A tryptophan on one of its helices was the most distinctive residue of the site studied on the Myb-like domain-containing protein of Pleurodeles waltl. The binder was a 75-residue miniprotein facing it with two helices. Nothing was measured: every structure and outcome came from computation.

Target sequence: MDVPRGAGERAPAFTQEELEKLVEGVLPLYGRLYGRPEVQVSTHQRRAHWHAIAKEVWTLGVYNRQSTHCRKRWEDRRRWARKITEALLGKSSQSGRGDRRALTPLMRRILAVAYPDMDGRLKATQQSQGGTHRPYFCLEG

Starting binder: QTSAEVLAEFEKIRAEYAKRADALIAQVEEASKSKSKAAKKKLKELEKEIAKLSADQEKYWKEVSKRLKELAKQQ

A model of the two together, with the target as the first chain:
Amino acid sequence: MDVPRGAGERAPAFTQEELEKLVEGVLPLYGRLYGRPEVQVSTHQRRAHWHAIAKEVWTLGVYNRQSTHCRKRWEDRRRWARKITEALLGKSSQSGRGDRRALTPLMRRILAVAYPDMDGRLKATQQSQGGTHRPYFCLEG
Amino acid sequence: QTSAEVLAEFEKIRAEYAKRADALIAQVEEASKSKSKAAKKKLKELEKEIAKLSADQEKYWKEVSKRLKELAKQQ
Repeated sequence: MDVPRGAGERAPAFTQEELEKLVEGVLPLYGRLYGRPEVQVSTHQRRAHWHAIAKEVWTLGVYNRQSTHCRKRWEDRRRWARKITEALLGKSSQSGRGDRRALTPLMRRILAVAYPDMDGRLKATQQSQGGTHRPYFCLEG
Repeated sequence: QTSAEVLAEFEKIRAEYAKRADALIAQVEEASKSKSKAAKKKLKELEKEIAKLSADQEKYWKEVSKRLKELAKQQ
């Protein structure tokens, strides 16, 4: 009656080292994976690039991250970076809420490549605030 | 057979898969320099090989995970 937990068990969350290797693999290939049709590579090439990225992530640890898992995790991280940045850029319109979330250095790298306009706007906002050198943590006082 | 021996064997097989993956990916990059019908056919063949390699790797990882859980219960 009992099924071994290992069978059908979900993969553990990506470690920080795995996330770093994943992002390091995607960023140089971003235009090939997500660029305009004239610079984007074929479906076969994109799939091969995801396998290469997964292989690099896999070499770090004991867990076998498949290419589809790497792509989904990257897209989740990219989405989170965008959402956090949107909240930071709209902070004045939601002033009563307080935003304790921060962009990690890794998410900043994602933002710079995937959403360069938002990255520029965020940097301009952080320069204009003065008085704090850690713009992703909005400390009152 | 110990958990350490299972992991050591897994490390060897993982390295073999990584080497085979590198070779296939290099061939994709080479074939991708052309838009000819021959190159497109080669790319389809390479994708099938990579998909099979990935599936074999996942199956083996699941077997290793089961074995490690069984060994932990024997302790």

All replacements were in the binder, and each variant was built on and compared with the baseline, the best design up to then.

The first variant changed Ala18 to Phe and Gln57 to Met. Ala18, in the first helix, had touched target Lys55, and Gln57, in the second, target Trp58 and Asn64. Introducing the pair raised predicted binding greatly, and both entered the baseline. Phe18 spanned target Lys55, Trp58 and Thr59, while Met57 kept only Trp58. More nonpolar cover around the tryptophan probably helped, though neither replacement was tried alone.

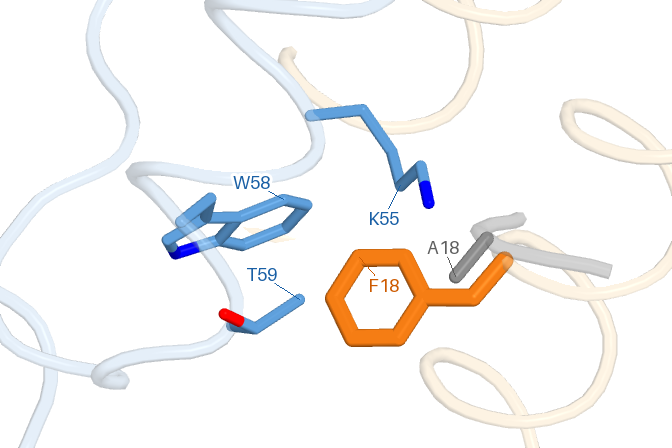
Ala18 to Phe beside target Lys55, Trp58 and Thr59, with the old side chain gray, the new one orange and target residues blue. Dashes in these pictures mark polar contacts in a single prediction; the text goes by what most predictions agree on, which may be fewer bonds.

Next came Arg14 to Ser, Glu29 to Leu and Ser65 to Val. Arg14 had lain against target Trp58 and hydrogen-bonded to its backbone, Glu29 had formed a salt bridge with target Arg32, and Ser65 had no stable contact. Versus the baseline, this was predicted to be a far weaker binder. It could not be placed reliably, perhaps because serine lacks arginine's reach.

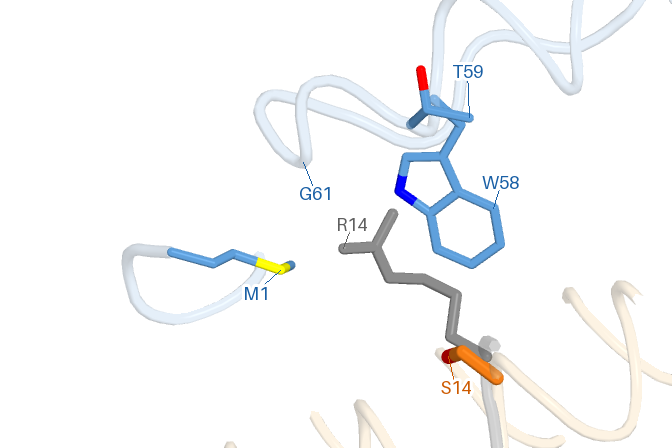
Arg14 to Ser with target Trp58, Thr59 and Gly61.

Glu29 to Tyr, at that salt bridge, was paired with Glu58 to Val, where the glutamate had rested against target Asn64 and Gln66. In the model, the variant seemed to bind much less strongly. Tyr29 hydrogen-bonded to target His49, but Val58 only grazed its polar neighbors, and binder Glu47 lost its hydrogen bond to target His44. Valine may have been too short and nonpolar for that loop.

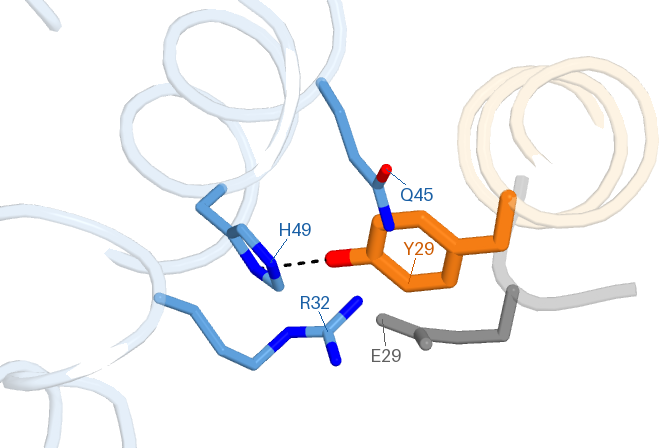
Glu29 to Tyr with target Arg32, Gln45 and His49.

Arg14 to Lys, Met57 to Glu and Trp61 to Arg altered three residues touching target Trp58; Trp61 had also met target Tyr63 and Asn64. The binder bearing them was expected to stick far worse. No dependable complex emerged. Lysine lacks arginine's flat, stacking head group, and a charge at 57 may have suited the ring poorly.

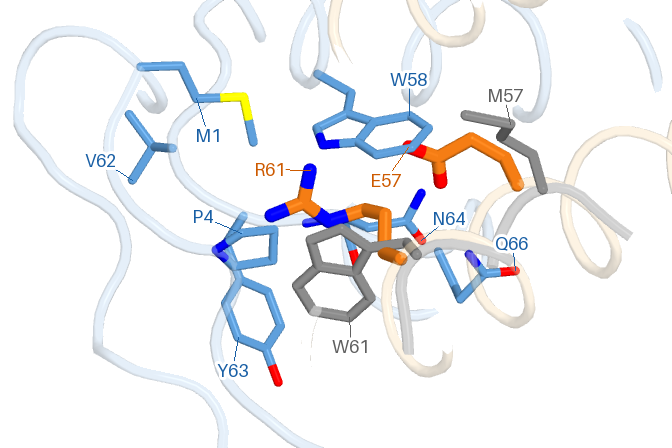
Trp61 to Arg and Met57 to Glu with target Trp58, Tyr63 and Asn64.

Tyr17 to Leu, at a position without a lasting contact in this baseline, accompanied Trp61 to His, beside target Trp58, Tyr63 and Asn64. The prediction classed the pair as strongly affinity-reducing. The binding position became uncertain, possibly because two large rings near the tryptophan were removed together.

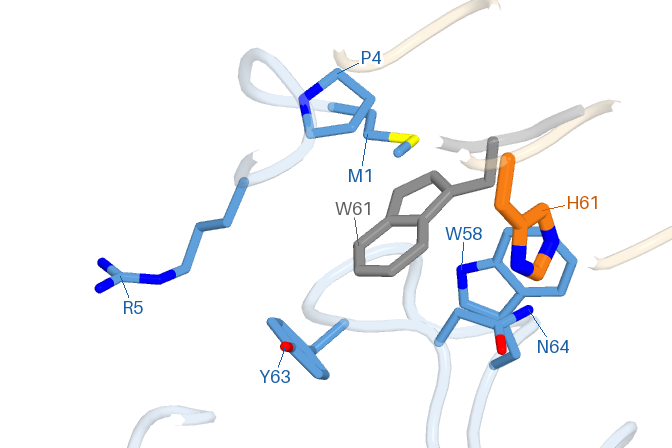
Trp61 to His with target Trp58, Tyr63 and Asn64.

Trp61 to His then recurred with Lys40 to Glu, whose lysine had no consistent partner. Introducing these left predicted binding about intact, and the baseline was kept. His61 touched target Pro4, Trp58 and Asn64, while Glu40 brushed target Ser42 and His44. Histidine was thus tolerable, which cast suspicion on Leu17 in the preceding variant.

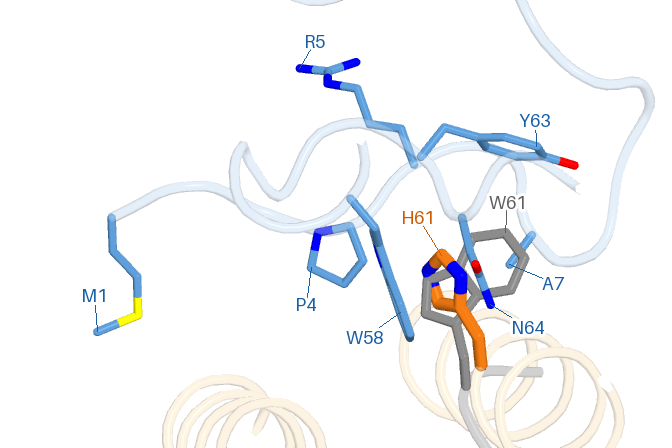
Trp61 to His with target Pro4, Trp58 and Asn64.

Phe18 to Val and Glu47 to Thr followed. Phe18 had covered target Lys55, Trp58 and Thr59; Glu47 had hydrogen-bonded to target His44 and touched target Arg47. Against the baseline, this was computed to be a much weaker binder. No trustworthy arrangement was found, and valine was plausibly too small to replace the ring.

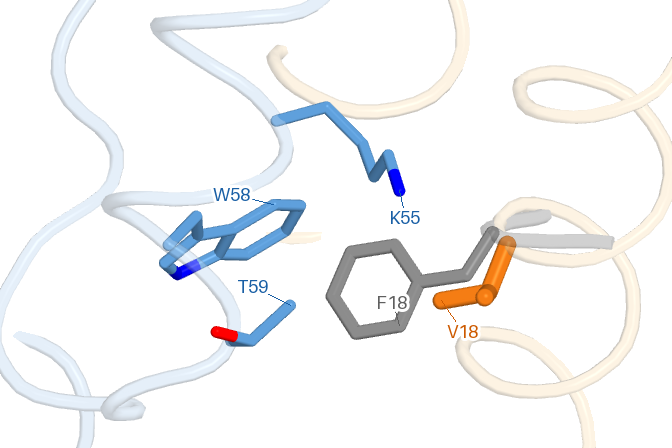
Phe18 to Val with target Lys55, Trp58 and Thr59.

Phe18 to Tyr, on the same patch, came with Lys44 to Leu, whose lysine had leaned on target His44. The variant appeared, by prediction, to bind far less strongly. It had no well-defined placement. The added hydroxyl may have fitted the patch badly, but Leu44 could not be excluded.

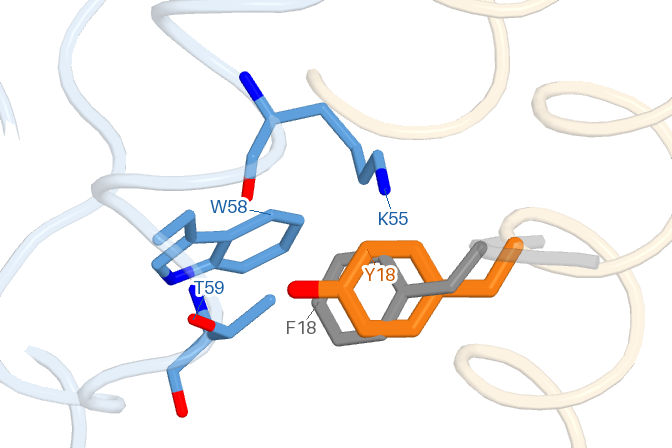
Phe18 to Tyr with target Lys55, Trp58 and Thr59.

Glu29 to Lys and Lys44 to Ile changed the partners of target Arg32 and His44, respectively. This binder was modelled as sticking about as well as the baseline, which stayed. Lys29 found no regular partner, and Ile44 still touched target His44. The salt bridge therefore looked dispensable, and position 44 could accept a nonpolar residue.

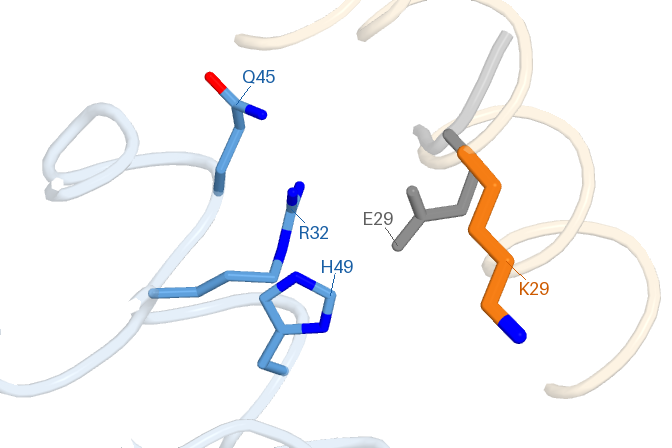
Glu29 to Lys with target Arg32, Gln45 and His49.

Arg14 to His, Phe18 to Ile and Met57 to Asn each replaced a residue lying against target Trp58. The set was classed as sharply reducing predicted affinity. The binder could not be positioned with confidence, probably because three shorter side chains covered the tryptophan less well.

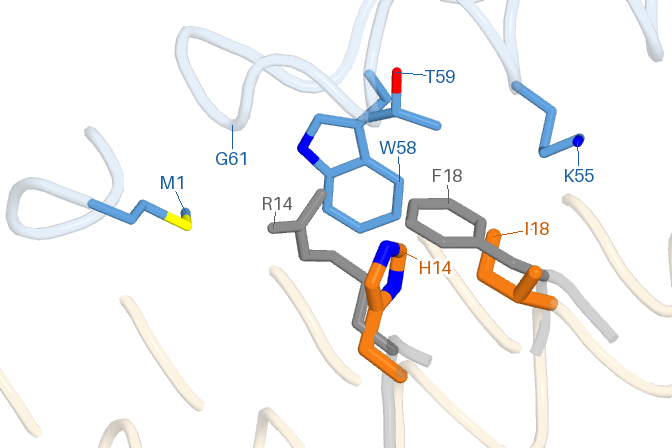
Phe18 to Ile and Arg14 to His with target Lys55, Trp58 and Thr59.

Another variant combined Phe10 to Met, Glu11 to Phe and Arg14 to Val. Phe10 and Arg14 had touched target Trp58, whereas Glu11 had no steady partner. Introducing them lowered predicted binding greatly. The binder docked differently, with Met10 and Val14 on target Pro28 and Phe11 among target Leu29, Ala52 and Ile53. The new nonpolar contacts apparently did not compensate for those lost.

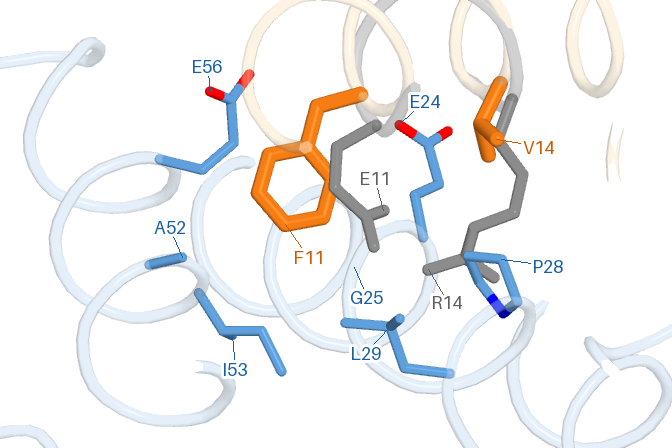
Glu11 to Phe and Arg14 to Val with target Pro28, Leu29, Ala52 and Ile53.

Ala21 to Leu, Glu47 to Val and Trp61 to Arg were made together. Ala21 had scarcely reached target Lys55, Glu47 had met target His44 and Arg47, and Trp61 target Trp58, Tyr63 and Asn64. Versus the baseline, this was predicted to be the stronger binder, and all three were carried forward. Leu21 rested on target Lys55, Val47 kept both neighbors without the hydrogen bond, and Arg61 lay against target Trp58 and Tyr63. Binder Glu58 gained a hydrogen bond to target Asn64. Fuller packing along the lysine and arginine's affinity for aromatic rings were possible reasons, though none of the replacements was isolated.

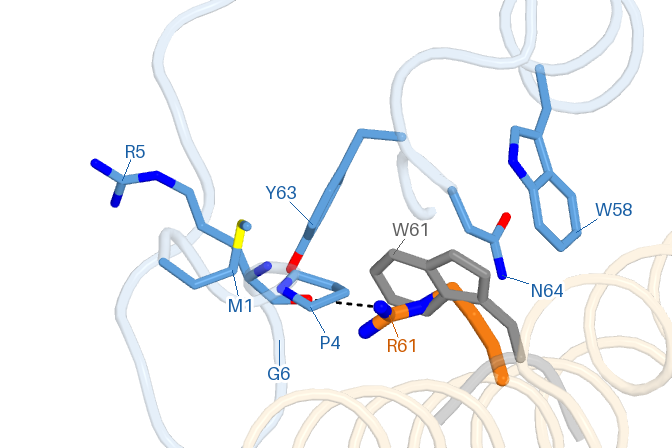
Trp61 to Arg with target Trp58, Tyr63 and Asn64.

Asp22 to Tyr, Ile50 to Gly and Lys69 to Trp came next. Asp22 had formed a salt bridge with target Lys55, Ile50 had touched target His51, and Lys69 had skimmed target Val3. Computed binding seemed far weaker. No reliable complex formed; the lost charge pair or a helix-loosening glycine could have been responsible.

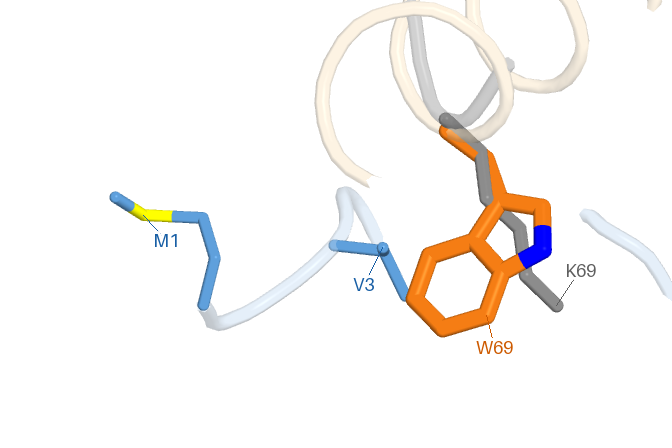
Lys69 to Trp with target Met1 and Val3.

Tyr17 to Leu and Phe18 to Tyr were then combined. Both old rings touched target Trp58 in this baseline. The resulting binder was expected to stick much worse. It adopted another orientation, with Leu17 unengaged and Tyr18 at target Ser42 and His44. Each replacement had appeared in an earlier weakened variant, suggesting that the original rings helped seat the binder.

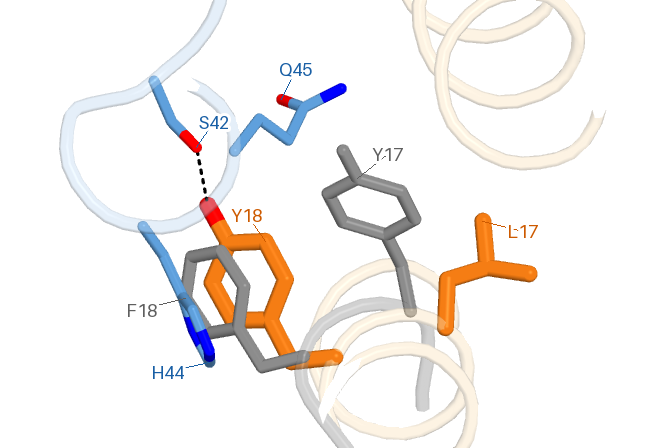
Phe18 to Tyr and Tyr17 to Leu with target Ser42, His44 and Gln45.

Phe10 to Lys, Glu29 to Leu and Glu58 to Arg replaced the partners of target Trp58, Arg32 and Asn64, respectively. The prediction classed them as heavily affinity-reducing. The binder shifted: Lys10 and Arg61 left target Trp58, Leu29 grazed target His49, and Arg58 met target Gln66. Since the salt bridge had seemed expendable, positions 10 and 58 were the likelier causes.

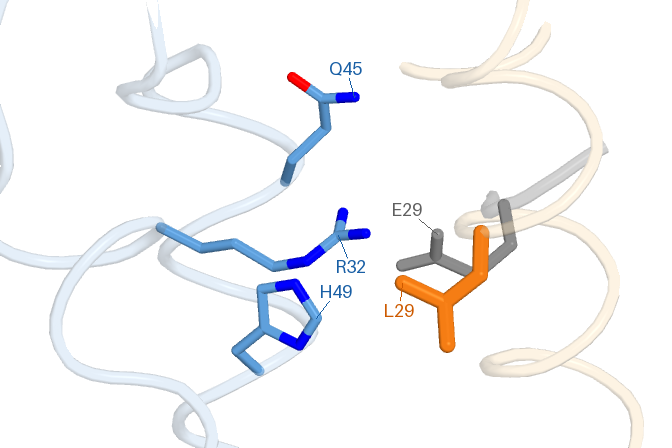
Glu29 to Leu with target Arg32, Gln45 and His49.

Arg14 to Tyr, Ser54 to Val and Arg61 to Leu removed two arginines flanking target Trp58 and a serine lightly touching target His51 and Gln66. Introducing them reduced predicted binding severely. The placement was unreliable, perhaps again through loss of the backbone hydrogen bond made by Arg14.

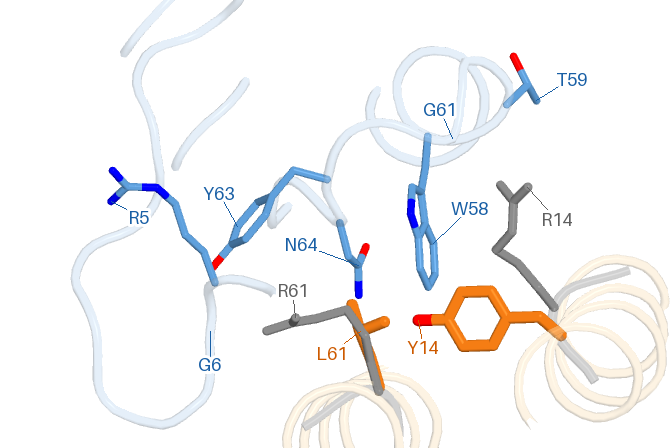
Arg61 to Leu and Arg14 to Tyr with target Trp58, Thr59 and Tyr63.

The best design carried Phe18, Leu21, Val47, Met57 and Arg61, and was predicted to bind far better than the start, with a confidently modelled interface.

Final binder: QTSAEVLAEFEKIRAEYFKRLDALIAQVEEASKSKSKAAKKKLKELVKEIAKLSADMEKYRKEVSKRLKELAKQQ

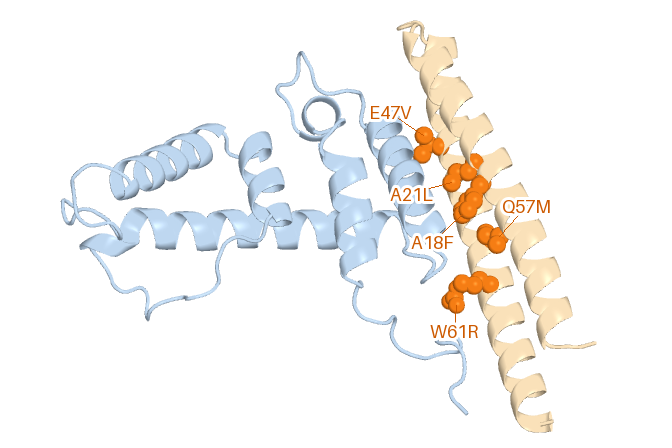
The final complex, with the target pale blue, the binder pale orange and side chains differing from the start as orange spheres.

Overall, the predictions favored enclosing target Trp58 with rings at binder positions 10, 17 and 18, methionine at 57, and an arginine at 14 that also bonded to its backbone. Target Lys55 was best served by Phe18, Leu21 and acidic Asp22, and target Asn64 by Glu58. Position 61 accepted tryptophan, histidine or arginine, and 29, 44 and 47 each allowed some change. The predictions argued against replacing Arg14, putting tyrosine or branched aliphatic residues at 18, or removing the rings at 10 and 17, although each of these was tested only alongside other replacements.